Substitutions in a minibinder against a Rhodovulum response regulator

The target is a DNA-binding NarL/FixJ family response regulator from Rhodovulum.

Target sequence: MKILIADDHELLRDALAALFRQADDIDADFVADLDAALEQVDKVGPYDLVLLDLKMPGMNELEGIERIRRTGKAQKVAILTGNDSPIVAEEALAHGAVGFIPKTLPAKSLLNAIRFMQAGETYLPAGYFQNSVESTSVKAIRTKLLPREYEVLRHLSHGKSNKEIANTLSISEATVKVHVKAIFRKLEVKNRTEAALLARNAQVE

Starting binder sequence: SRSRRQLEEALDIFRRFIESLPASRAETRADLAEQYDLLREISENPRPGDPTPEELMFRSLDLIFENADQ

Every structure and effect described here is a computed prediction, with no experimental confirmation.

1. The starting binder is the first reference. In its helix 3, L61 packs against target A15 and L19, and E66 forms a salt bridge with target R185. If L61T+E66W were made, would predicted binding suffer? Result: Yes, it would. The mutant has no reliable pose. Shrinking a hydrophobic contact and removing a charge pair could each be responsible.

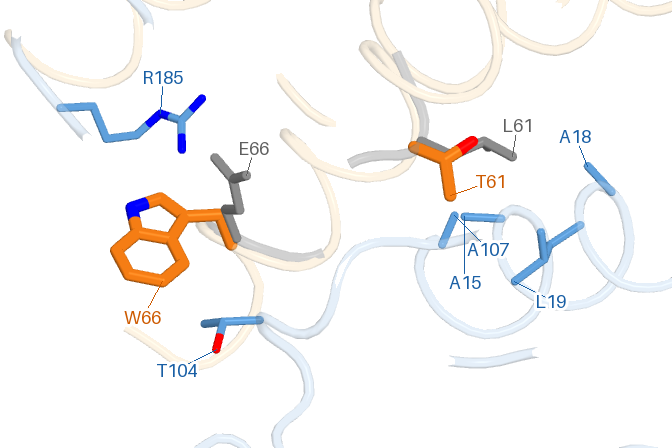
L61T+E66W near target A15, L19 and R185, with old side chains gray, new ones orange and target residues blue. These views use one predicted model apiece and draw its polar contacts as dashes; the text counts only contacts that most of the models share.

2. Binder I13 in helix 1 rests against target D14 and A15, while L38 in helix 2 contacts target A174, K177, V178 and K181. Should I expect I13M+L38V to boost binding? Result: No, expect a decline. The mutant cannot be placed with confidence. Valine may be too short to fill the leucine's site, though I13M could also contribute.

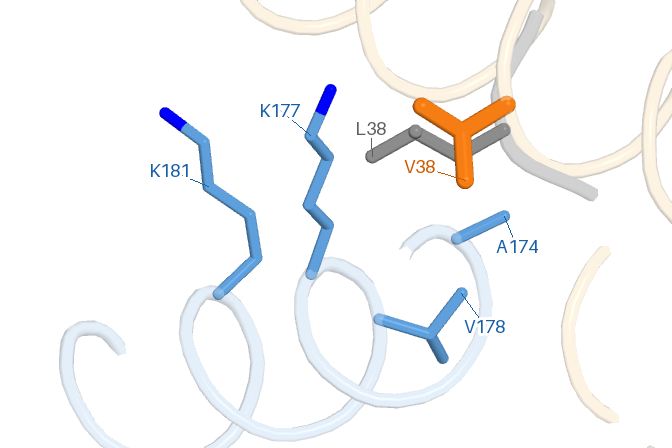
L38V beside target A174, K177, V178 and K181.

3. In helix 1, binder Q6 hydrogen-bonds to target Q22, and I13 contacts target D14 and A15. Could you advise me whether Q6N+I13V weakens or strengthens the predicted grip? Result: Weakens it. No dependable pose emerges. Both side chains lose a carbon, so they may fall short of their partners.

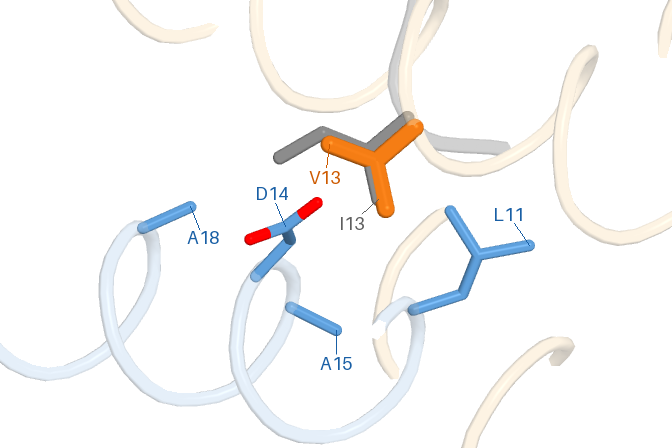
I13V beside target L11, D14, A15 and A18.

4. Binder P51, in the loop before helix 3, touches target T175. D62 in helix 3 contacts target P106 and hydrogen-bonds to the backbone of A107. What is the predicted binding outcome of P51L+D62E? Result: An improvement, and this mutant becomes the reference. L51 reaches target V178, while E62 keeps the old contacts and also packs against A107. Binder F17 and L39 gain contacts with target L11 and V178, respectively, although R16 loses its salt bridge to target D14. Better hydrophobic cover of V178 may explain the gain, but neither substitution is tested alone.

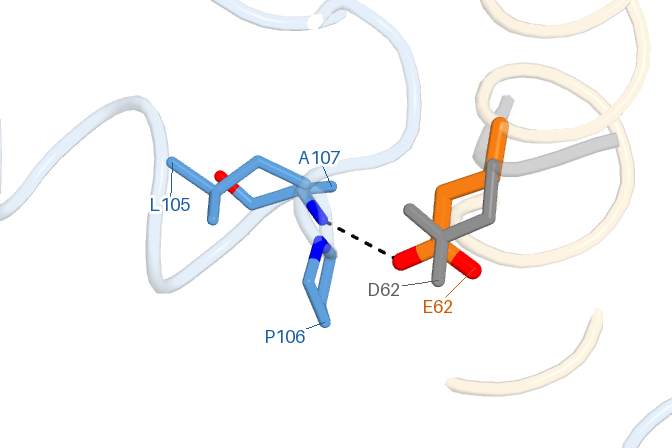
D62E beside target L105, P106 and A107.

5. Binder R16 in helix 1 lies against target L11, and loop residue P48 only grazes target S170. Does R16K+P48F sacrifice predicted binding strength? Result: Yes, strength falls. K16 still touches L11, F48 finds no consistent partner, and binder L51 loses target V178. Replacing the rigid proline may unsettle the loop.

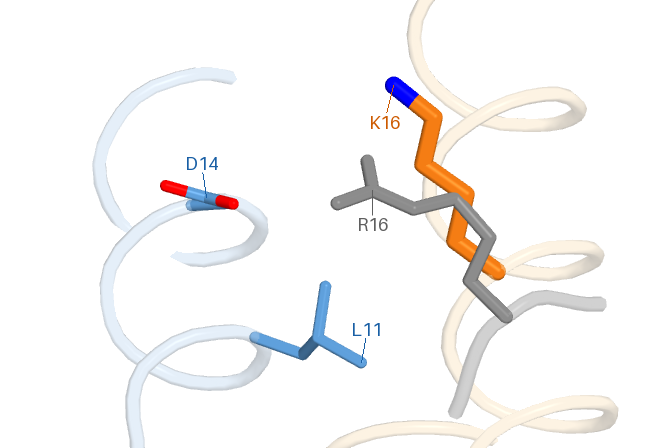
R16K beside target L11 and D14.

6. Binder L39 in helix 2 contacts target V178, and F65 in helix 3 packs against target L12, A15, L16, L19 and K103. If L39F+F65Q were made, would predicted binding suffer? Result: No, it would improve, making this the new reference. F39 stays on V178, and binder L51 adds target T175 and H179. Q65 keeps only L12, a loss that makes the gain hard to explain. Firmer packing around V178 may outweigh it.

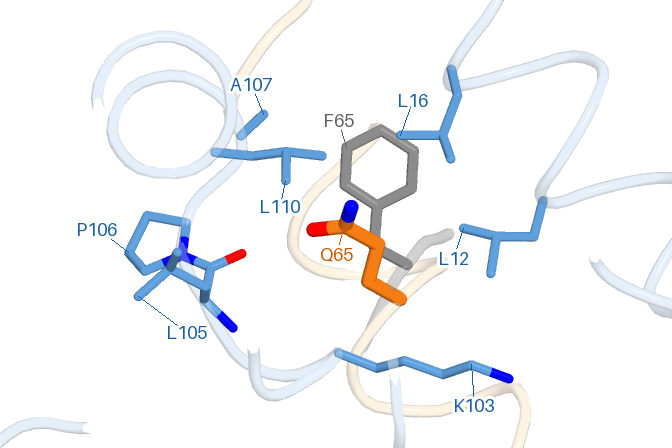
F65Q near target L12, L16, K103 and A107.

7. Binder I13 still contacts target D14 and A15, and F58 in helix 3 leans on target L19. Should I expect I13V+F58D to boost binding? Result: No, expect essentially no change, so the reference stays. Neither new residue holds a lasting contact, and the pose shifts. Helix 1 loses its links to target R21 and Q22, while binder E55 gains a salt bridge with target R148, which may compensate.

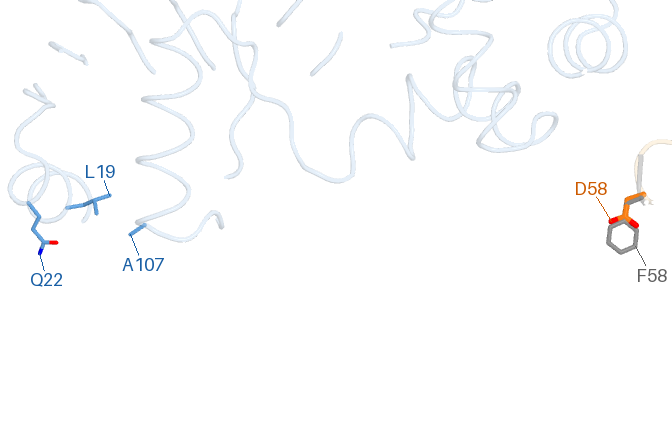
F58D near target L19, Q22 and A107.

8. In the reference, binder F58 touches target L19, and E62 now forms salt bridges with target R185 and K186. Does F58L+E62I weaken or strengthen the predicted grip? Result: Weakens it greatly. The mutant has no trustworthy pose. Since position 58 tolerated aspartate in the previous mutant, the likelier cause is replacing an acid with a hydrophobic side chain beside two positive charges.

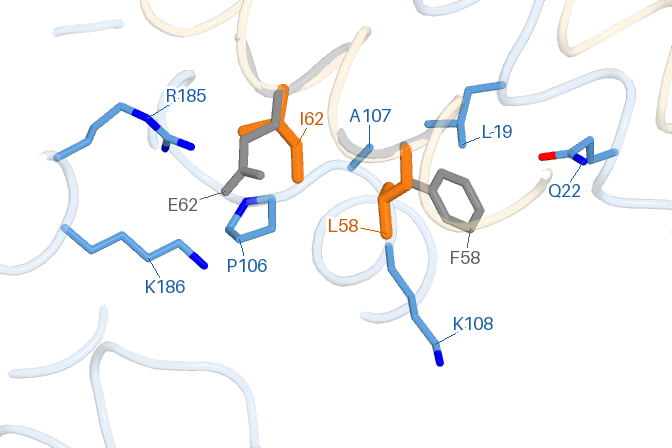
F58L+E62I near target L19, R185 and K186.

9. Binder R2 in helix 1 and P48 in the loop only brush target D24 and S170, respectively. What is the predicted binding outcome of R2K+P48F? Result: A large reduction. K2 has no stable contact, F48 skims target T175, and binder D50 stops packing against target S172. These small changes hardly explain the size of the drop. Both mutants containing P48F decline, however, suggesting that the proline supports the loop's shape.

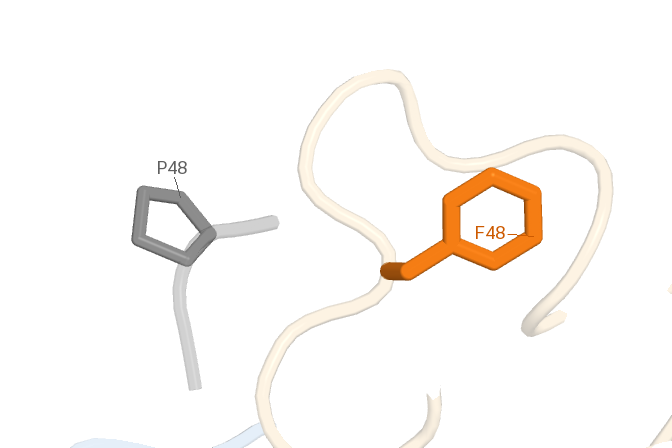
P48F, with no target residue close enough to be drawn.

10. Binder I42 in helix 2 sits against target A174 and T175, and E66 pairs with target R185. Does I42Y+E66D sacrifice predicted binding strength? Result: Yes, a great deal. No confident placement is found. Tyrosine may be too bulky for this close-fitting spot, and aspartate may be too short to reach R185.

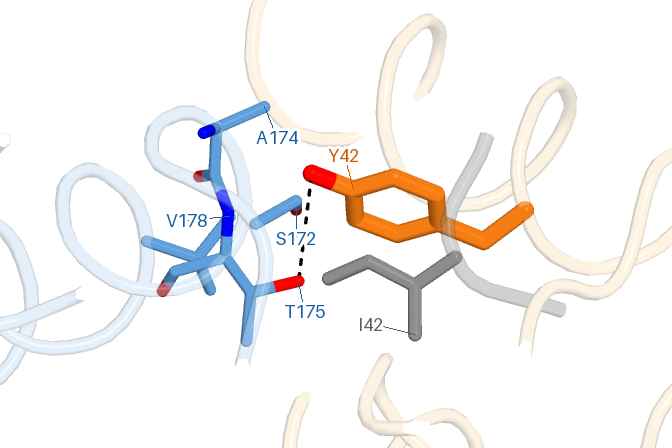
I42Y beside target S172, A174, T175 and V178.

11. Binder Q35 in helix 2 contacts target K181, and F58 contacts target L19. If Q35D+F58D were made, would predicted binding suffer? Result: No, it would improve, and the mutant becomes the reference. D35 forms salt bridges with target K181 and R185, and neighboring binder D31 gains one with R185. D58 makes only glancing contact with target A107. F58D brought no gain alongside I13V, so the added acid facing this basic patch is the more plausible contributor.

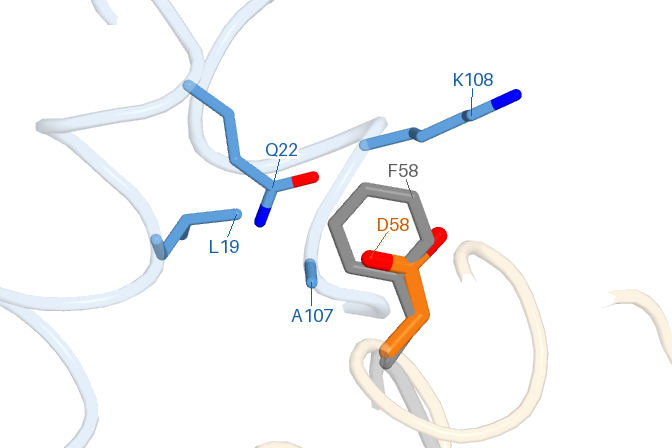
F58D near target L19, Q22, A107 and K108.

12. Binder E34 in helix 2 forms a salt bridge with target K181, while E66 now scarcely touches target R185. Should I expect E34R+E66Y to boost binding? Result: No, expect a steep decline. The mutant has no reliable pose. Arginine probably turns attraction to K181 into repulsion, although the tyrosine may add to the damage.

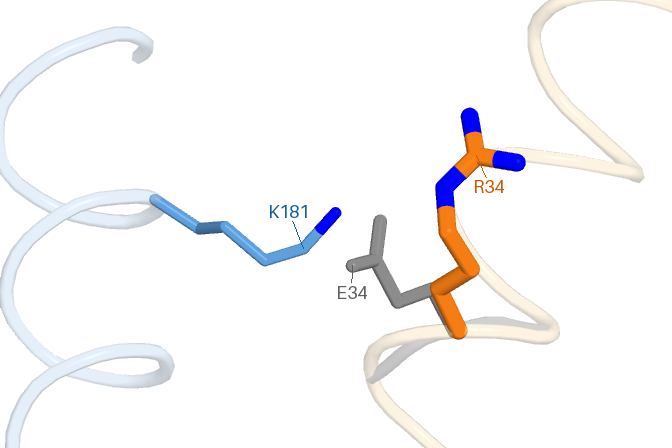
E34R beside target K181.

13. Binder D35 bridges target K181 and R185, and E66 lies at the edge of contact with R185. Can you tell me whether D35M+E66M weakens or strengthens the predicted grip? Result: Weakens it. M35 packs against target V178 and K181, and M66 against target T104 and R185. The D35 salt bridges disappear, as does one between binder R59 and target E149. Extra packing seems a poor substitute for charge pairing here.

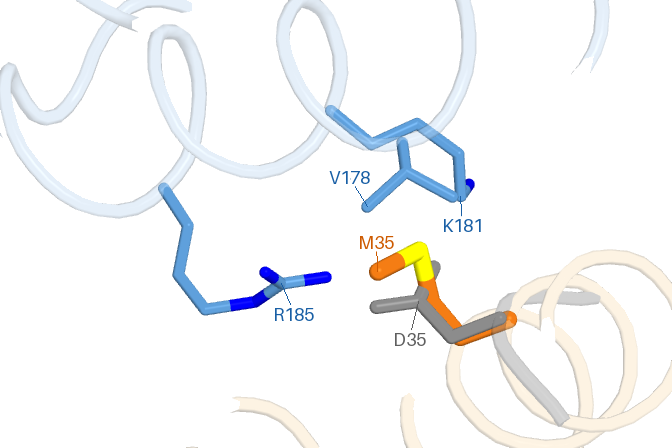
D35M beside target V178, K181 and R185.

14. Binder D35 pairs with target K181 and R185, and loop residue L51 covers target V178 and H179. What is the predicted binding outcome of D35Q+L51P? Result: A large reduction. Both positions return to their starting residues: Q35 touches K181 without a salt bridge, and P51 contacts only target T175. Binder D31 also loses its salt bridge to R185. This supports the value of D35 and L51 together without separating their contributions.

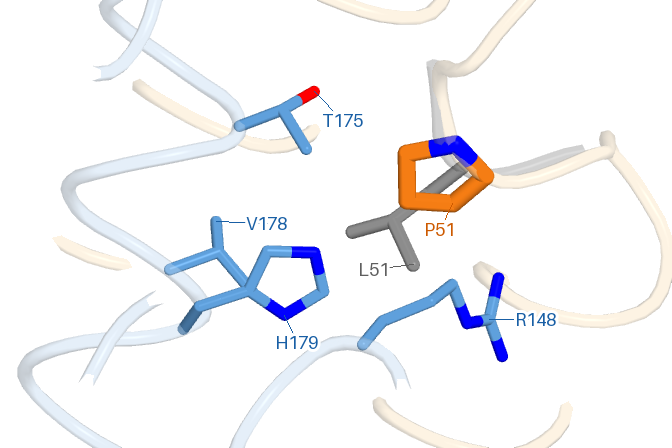
L51P near target T175, V178 and H179.

15. Binder R16 now makes only faint contact with target L11. D31 in helix 2 forms salt bridges with target K181 and R185, plus a backbone hydrogen bond to K181. Does R16M+D31R sacrifice predicted binding strength? Result: Yes, severely. M16 packs against L11, and R31 keeps the hydrogen bond but neither salt bridge. Target R185 exchanges binder D35 for E62 and E66 as partners. A positive charge facing the basic patch is the likely problem.

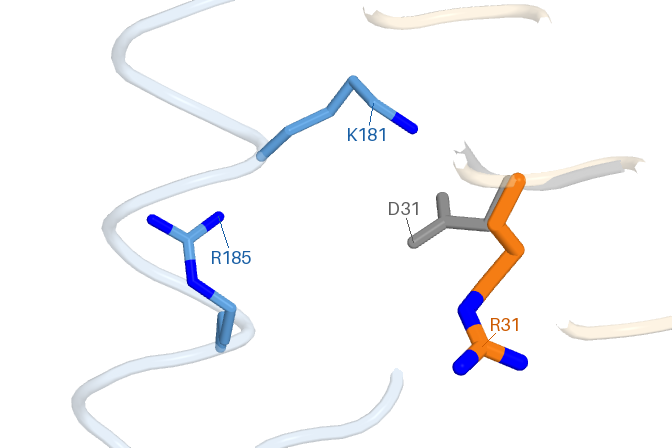
D31R beside target K181 and R185.

16. Binder I42 packs against target A174 and T175, while E62 now just brushes target T104 and K186. If I42M+E62D were made, would predicted binding suffer? Result: Yes, sharply. M42 keeps only A174, and D62 contacts target P106 and the backbone of A107. Binder L38 and E41 both lose A174, despite new hydrogen bonds from the binder's G49 backbone nearby. Helix 2 may sit less snugly without the branched isoleucine, though E62D could share the blame.

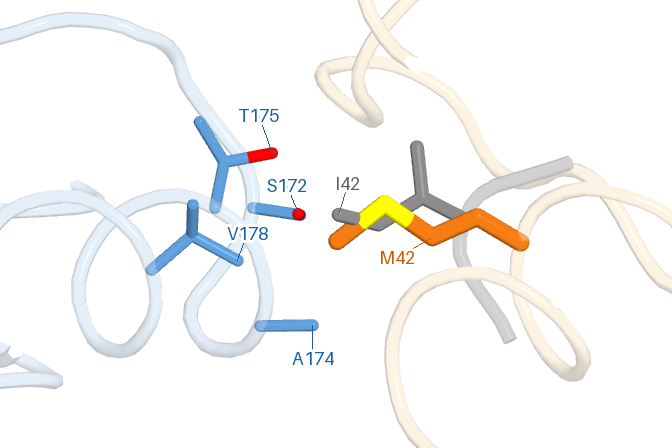
I42M beside target S172, A174, T175 and V178.

The best design overall is mutant 11, which carries P51L+D62E, L39F+F65Q and Q35D+F58D. It has a confidently modelled interface and is predicted to bind far better than the starting binder.

Final binder sequence: SRSRRQLEEALDIFRRFIESLPASRAETRADLAEDYDLFREISENPRPGDLTPEELMDRSLELIQENADQ

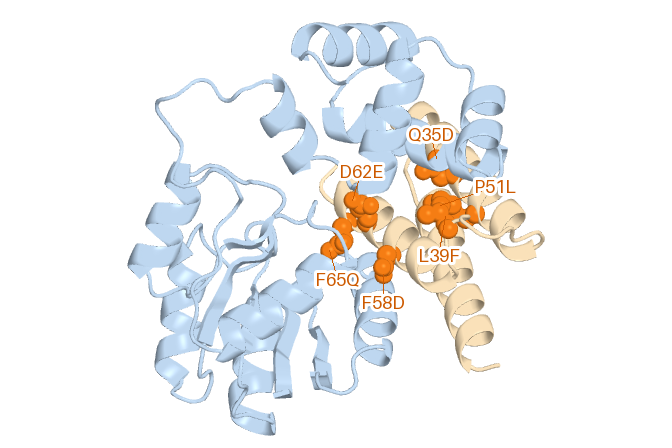
The final complex, with the target pale blue, the binder pale orange and side chains that differ from the start as orange spheres.

The predictions favor acids at binder positions 31, 34 and 35, facing target K181 and R185, beside hydrophobic packing from L38, F39, I42 and L51 across target A174, T175, V178 and H179. Binder D50 hydrogen-bonds to target S172 and T175, and R59 pairs with target E149. On a second surface, binder I13, F17, L61 and I64 cover target L11, L12 and A15, while E9 pairs with target R21. Aromatic side chains at binder positions 58 and 65 appear dispensable.

The predictions also favor keeping binder P48, E62 and E66, though their contacts are light. They argue against positive charge at 31 or 34, an uncharged residue at 35, valine at 38, and tyrosine or methionine at 42. Because every substitution is tested in a pair, these single-position preferences remain inferences.